How can an antibody grip a surface where charged, polar and oily side chains lie side by side? That is the problem posed by this site on a bacterial virulence factor domain-containing protein, where helices and neighbouring strands present acids, bases and amides alongside methionine and aromatic rings. Burying the oily groups generally helps binding, while burying a charge without a partner is costly.

The target sequence is: MAKLISIYWRDIPSQVIAKKGRTSAKVQLSERFQVAIDKAAMRAGKQGSAEYLDDWRRSYSDCGDNLDKAASEAAEKYELEYSDDRLTLLAKAKGLDPEKENHPEIEKSNGD

The starting antibody Fv is: VH: EVQLVESGGGLVQPGGSLRLSCAASGFTFSDYLISWVRQAPGKGLEWVSVIDDDGGTLYADSVKGRFTISRHNSKNTLYLQMNSLRAEDTAVYYCARTTLYSSVWGQGTTVTVSS VL: DIVMTQSPSFLSASVGDRVTITCRASQGLFFNLAWYQQKPGKAPKLLIYAADSLQSGVPSRFSGSGSGTEFTLTISSLQPEDFATYYCQQTLAKPPWTFGQGTKLEIK

The prefixes H: and L: mark the antibody's heavy and light chains, and residues without a prefix belong to the target. Numbering runs sequentially along each chain. All structures and outcomes here are computed, so each verdict comes from a prediction and none from an assay. Each step is compared with the working design, the best so far.

What happens with H:Asp53→Arg, given that this CDR-H2 aspartate forms salt bridges with Lys39 and Arg43 on a target helix? The mutation is predicted to weaken binding severely. The complex can no longer be placed with confidence, probably because a long, positive side chain now faces two positive neighbours.

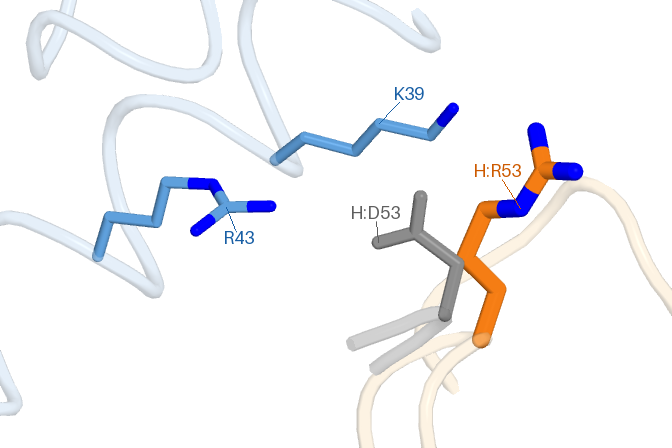
H:Asp53→Arg is shown with Lys39 and Arg43, with the old side chain in gray, the new one in orange and target residues in blue. Here and below, any dashes link polar atoms that lie close in one sampled model; only those that persist from model to model count as bonds in the text.

How does H:Leu33→Lys/H:Leu58→Lys/L:Ala93→Val fare? H:Leu33 in CDR-H1 rests against Asp38, Lys39 and Met42, H:Leu58 touches Met42, and L:Ala93 in CDR-L3 touches Trp9. The trio comes out behind in the prediction. H:Lys33 gains a salt bridge with Asp38 and L:Val93 adds Ala41, but both H:Lys58 and H:Val50 lose touch with Met42. Thinner hydrophobic cover on the methionine may outweigh the new ion pair.

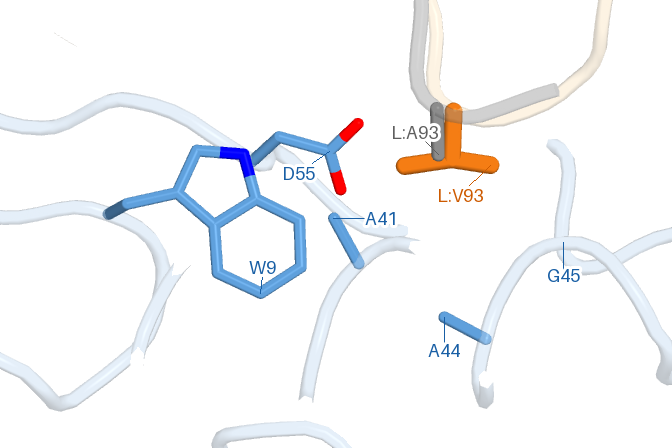
L:Ala93→Val is shown with Trp9, Ala41, Ala44, Gly45 and Asp55.

In CDR-H3, H:Tyr101 lies along Gln28 through Glu31 and Gln34, hydrogen bonding to Gln28 and the Leu29 backbone. What does H:Tyr101→Leu do? It is expected to enhance affinity, and it enters the working design. Leucine gives up both hydrogen bonds but still meets Gln28, Ser30, Glu31 and Gln34. A smaller side chain may fit more easily here, and exposed hydrogen bonds often gain little over those made with water.

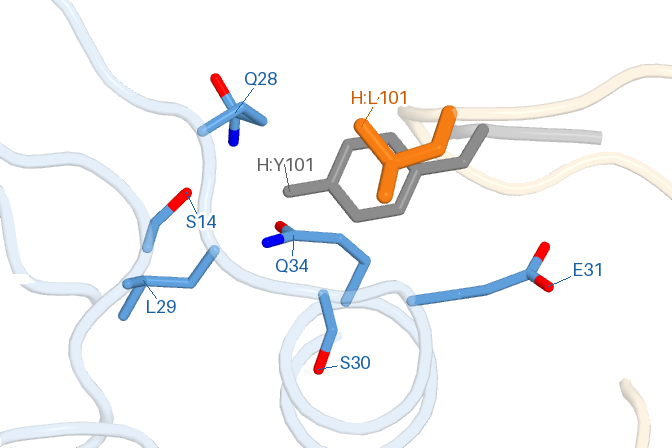
H:Tyr101→Leu is shown with Ser14, Gln28, Leu29, Ser30, Glu31 and Gln34.

What about H:Leu33→Tyr/H:Asp54→Glu/L:Asn32→Gly? H:Leu33 sits on the helix around Met42, H:Asp54 only grazes Arg43, and L:Asn32 in CDR-L1 leans on Trp56. The set is predicted to diminish binding sharply, and no reliable arrangement of the complex emerges. The tyrosine could crowd the helix and the glycine could leave Trp56 less covered, but these effects cannot be separated.

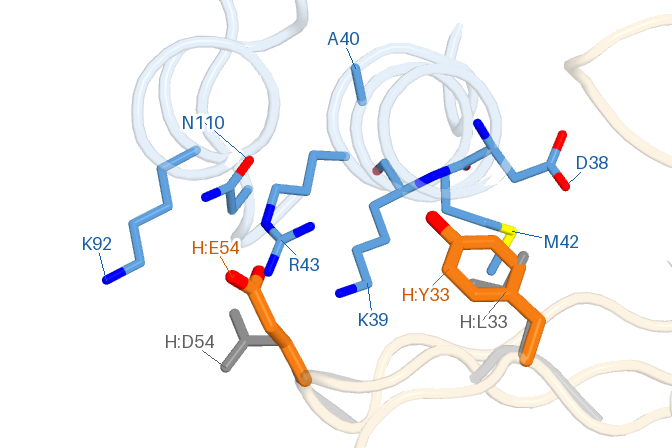
H:Leu33→Tyr and H:Asp54→Glu are shown with Asp38, Lys39, Met42 and Arg43.

H:Asp53→Asn keeps the shape of the residue paired with Lys39 and Arg43 while removing its charge. Does that matter? The mutation is expected to reduce affinity. Asparagine still lies against Lys39, but both salt bridges are gone, which suggests that the negative charge itself is valuable.

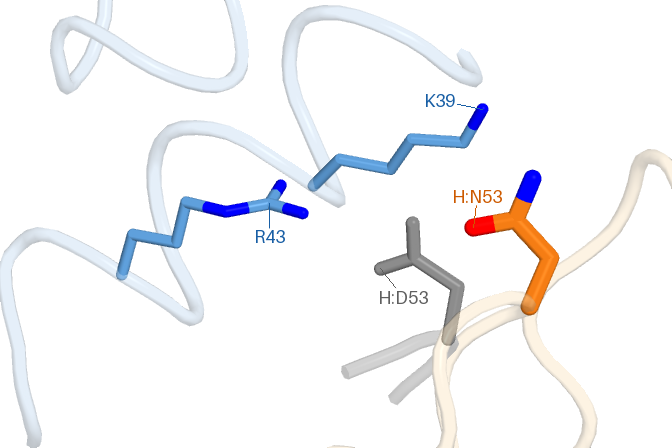
H:Asp53→Asn is shown with Lys39 and Arg43.

H:Asp52 touches Met42, L:Phe30 touches Trp56 and Arg58, and L:Asn32 also meets Trp56. Where does H:Asp52→Tyr/L:Phe30→Ser/L:Asn32→Asp lead? It falls far behind in the prediction. The antibody docks differently, with H:Tyr52 on Met42 and Lys46, L:Ser30 hardly reaching the target, and L:Asp32 close to Asp55. Lost packing on Trp56 and repulsion between the two acids are both plausible causes.

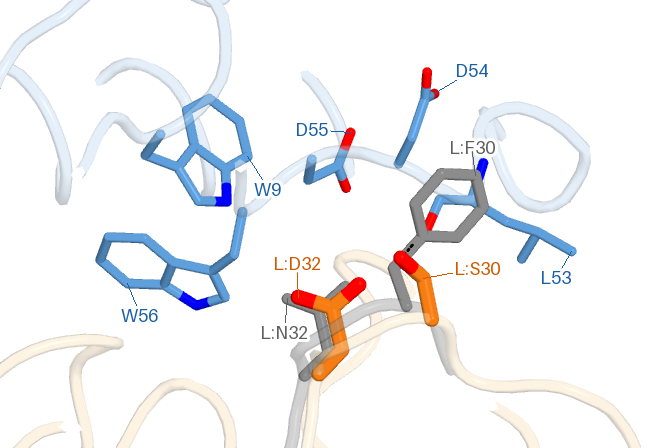
L:Phe30→Ser and L:Asn32→Asp are shown with Leu53, Asp54, Asp55 and Trp56.

What follows from H:Asp54→Trp/H:Arg97→Tyr/L:Ala93→Glu? The two heavy-chain residues only brush Arg43 and Glu31 respectively, while L:Ala93 nestles against Trp9 and Tyr52, with a backbone hydrogen bond to the latter. The combination is predicted to weaken binding. H:Trp54 reaches Arg43, Ala91 and Lys92, and L:Glu93 hydrogen bonds to Trp9 and Trp56. However, H:Asp53 loses its bridge to Arg43 and H:Leu33 leaves Met42. Those losses, or an acid lodged among hydrophobic residues, may cost more than the new contacts return.

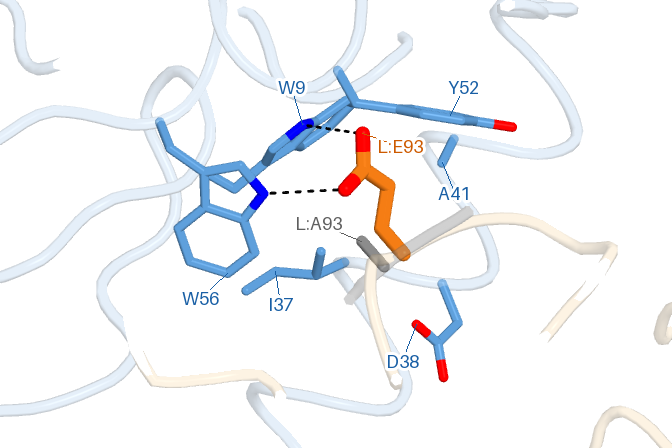
L:Ala93→Glu is shown with Trp9, Ile37, Ala41, Tyr52 and Trp56.

Along the helix, H:Tyr32 touches Val35, H:Asp52 touches Met42, and H:Asp53 pairs with Lys39 and Arg43. How does the target receive H:Tyr32→Phe/H:Asp52→Gln/H:Asp53→Phe? Affinity is expected to drop steeply, and the way the partners meet becomes uncertain. Removing the H:Asp53 charge probably contributes, as it did with asparagine, though the other mutations may add to the loss.

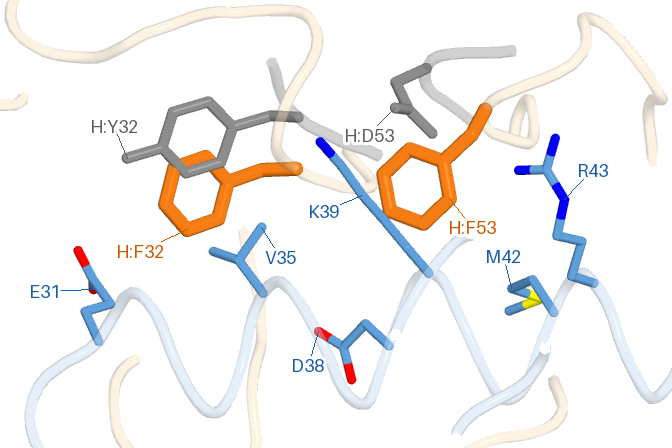
H:Asp53→Phe and H:Tyr32→Phe are shown with Glu31, Val35, Lys39, Met42 and Arg43.

L:Pro95 in CDR-L3 also touches Met42, so what does L:Pro95→Phe change? Predicted binding stays about level, and the proline remains. Phenylalanine keeps the methionine contact and H:Asp52 picks up a salt bridge with Lys46, while L:Leu92 and L:Lys94 each give up a contact with Tyr52. The gains and losses may cancel.

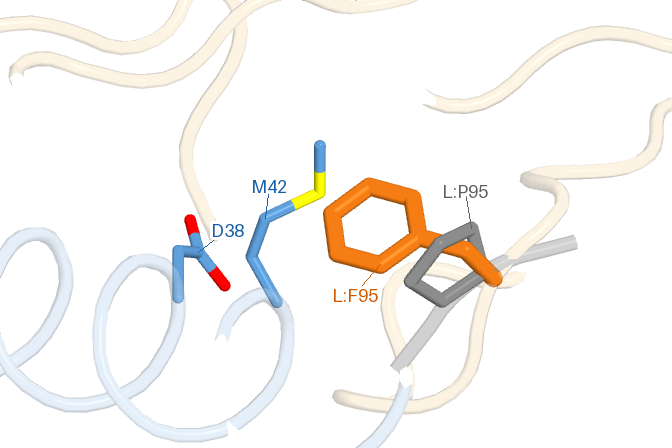
L:Pro95→Phe is shown with Asp38 and Met42.

What comes of H:Leu33→Asn/L:Asp52→Tyr/L:Ala93→Phe? The old residues supply, in order, packing around Met42, a CDR-L2 salt bridge with Lys26, and contacts with Trp9 and Tyr52. The set is predicted to diminish binding greatly. H:Asn33 hydrogen bonds to the Asp38 backbone but no longer covers Met42, and L:Tyr52 cannot replace the salt bridge. L:Phe93 reaches more of the target, yet CDR-H3 loses packing on Glu31. Several anchors appear to loosen together.

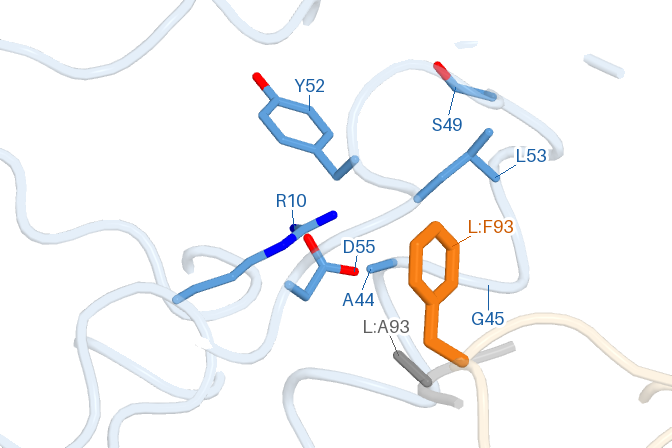
L:Ala93→Phe is shown with Ala44, Gly45, Ser49, Tyr52 and Leu53.

What if H:Leu33→Phe is made alone, putting a ring where leucine meets Asp38, Lys39 and Met42? The variant comes out far behind in the prediction. Phenylalanine touches the same residues, but H:Ser102 loses its hydrogen bond to Glu31 and L:Pro95 slips off Met42. The ring may prop the surfaces apart. Since smaller and charged replacements also appear only in losing variants, leucine's shape and hydrophobicity both seem to suit this spot.

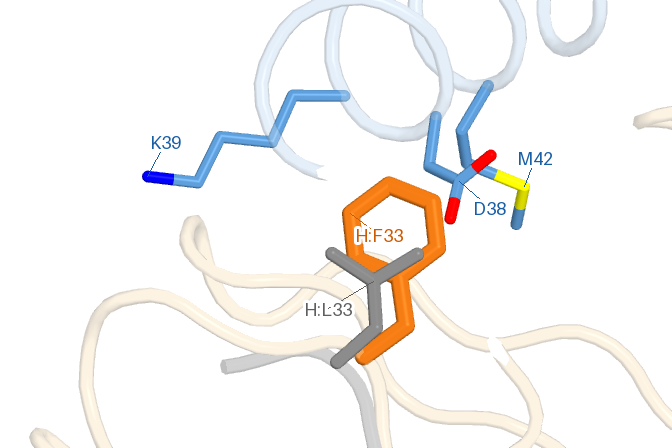
H:Leu33→Phe is shown with Asp38, Lys39 and Met42.

H:Leu101 lies against Gln28, Ser30, Glu31 and Gln34. How does shortening it with H:Leu101→Val turn out? Affinity is expected to be essentially unchanged, so leucine stays. Valine gives up only Ser30, suggesting that either modest aliphatic side chain is enough.

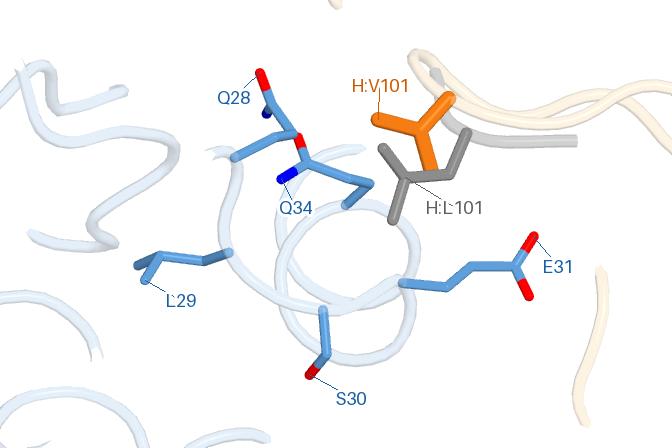
H:Leu101→Val is shown with Gln28, Ser30, Glu31 and Gln34.

Does H:Asp31→His make a difference, where this CDR-H1 residue makes a backbone hydrogen bond with Lys39? The prediction is roughly a tie, and the aspartate is retained. Histidine preserves the bond, which probably explains the tolerance, since a main-chain contact depends little on the side chain.

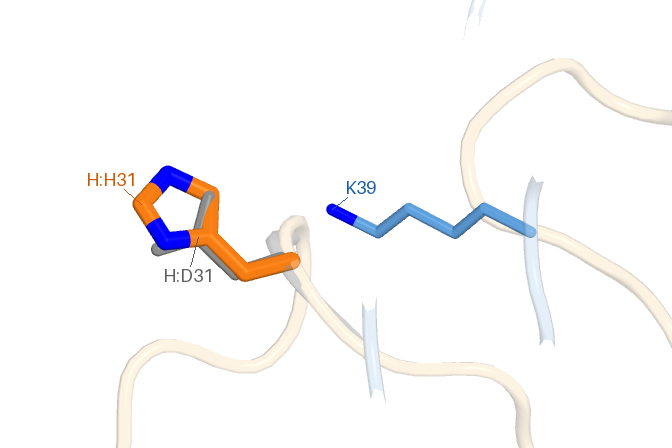
H:Asp31→His is shown with Lys39.

How does H:Asp52→Ser/L:Phe30→Leu/L:Asn32→Tyr play out, with the first residue on Met42, the second on Trp56 and Arg58, and the third on Trp56? It is predicted to boost binding and becomes the working design. H:Ser52 keeps Met42, L:Leu30 keeps Trp56, and L:Tyr32 packs against Trp56 while hydrogen bonding to Ser14. H:Asp54 also settles against Arg43. The tyrosine's double role and the removal of a charge beside methionine could both help, but no mutation can be credited alone.

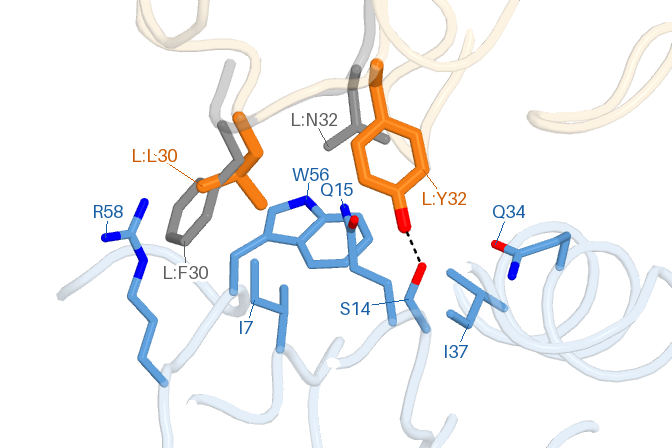
L:Phe30→Leu and L:Asn32→Tyr are shown with Ile7, Ser14, Gln15, Trp56 and Arg58.

L:Ala93 touches Trp9 in this design. What is the effect of L:Ala93→Tyr by itself? It is expected to reduce affinity. The ring lies away from Trp9, against Gly48, Ser49, Tyr52 and Leu53, and hydrogen bonds to the Ser49 backbone, while neighbouring L:Lys94 loses its hold on Lys46. A larger residue seems to shift the loop's seating, consistent with the losing variants that carry valine, glutamate or phenylalanine here.

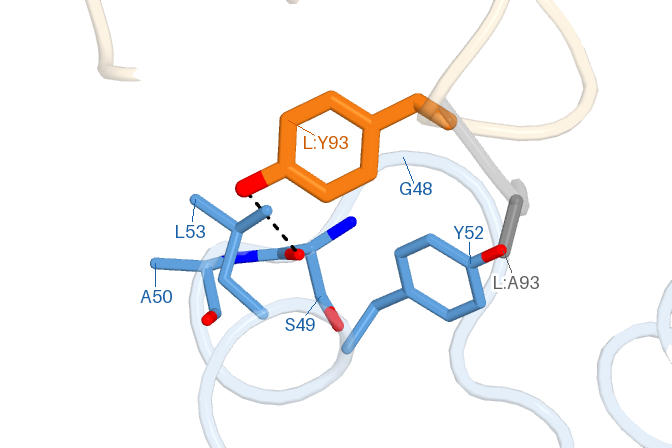
L:Ala93→Tyr is shown with Gly48, Ser49, Tyr52 and Leu53.

With serine now next door, H:Asp53 still bridges to Lys39 and Arg43. How does H:Asp53→Asn fare in this setting? Once again it is predicted to weaken binding. Only packing on Lys39 survives, and H:Asp54 comes away from Arg43, reinforcing the inference that this position needs its charge.

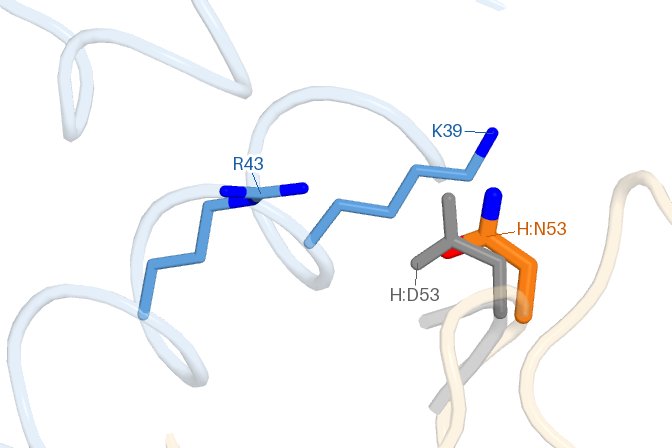
H:Asp53→Asn is shown beside Lys39 and Arg43.

What results from H:Leu100→Lys/L:Leu29→Ile/L:Phe31→Asp? H:Leu100 touches Gln34, L:Leu29 has no consistent target contact, and L:Phe31 rests on Ile7 and Gln15. The combination comes out ahead in the prediction and is kept. H:Lys100 retains Gln34 and hydrogen bonds to Ser14 and Gln28. L:Asp31 bonds to Gln15 and Gln28 and forms a salt bridge with Lys26, while L:Ile29 stays out of contact. Matching polar partners to these polar strands probably outweighs losses elsewhere, including H:Leu33's contact with Met42, though the individual shares are unknown.

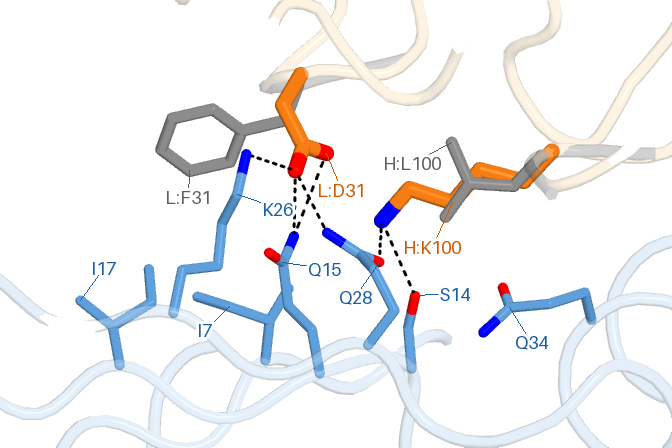
L:Phe31→Asp and H:Leu100→Lys are shown with Ser14, Gln15, Lys26, Gln28 and Gln34.

The best design overall therefore carries H:Asp52→Ser/H:Leu100→Lys/H:Tyr101→Leu/L:Leu29→Ile/L:Phe30→Leu/L:Phe31→Asp/L:Asn32→Tyr. It is predicted to bind far more strongly than the starting antibody, with a confidently modelled interface.

Its sequence is: VH: EVQLVESGGGLVQPGGSLRLSCAASGFTFSDYLISWVRQAPGKGLEWVSVISDDGGTLYADSVKGRFTISRHNSKNTLYLQMNSLRAEDTAVYYCARTTKLSSVWGQGTTVTVSS VL: DIVMTQSPSFLSASVGDRVTITCRASQGILDYLAWYQQKPGKAPKLLIYAADSLQSGVPSRFSGSGSGTEFTLTISSLQPEDFATYYCQQTLAKPPWTFGQGTKLEIK

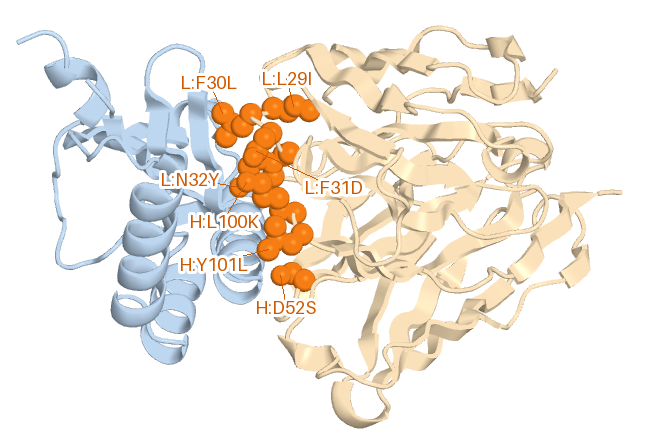
The whole final complex is shown with the target in pale blue, the antibody in pale orange and the side chains that differ from the start as orange spheres.

So what does this target want from a binder? On the helix, the predictions favor an acid at H:53 facing Lys39 and Arg43, leucine at H:33, and uncharged contacts on Met42, supplied by H:Val50, H:Ser52 and L:Pro95. They favor leucine or valine at H:101, with H:Thr99 and H:Ser102 hydrogen bonding to Glu31, and a small residue at L:93 near Tyr52.

On the strands, the predictions favor L:Leu30 and L:Tyr32 against Trp56, and a polar network in which H:Lys100, L:Asp31 and L:Asp52 meet Ser14, Gln15, Lys26 and Gln28, although these residues are only tested in groups. They argue against neutralizing or reversing the charge at H:53, adding bulk at H:33 or L:93, and probably against placing an acid near Asp55 or chasing new contacts at the expense of existing anchors.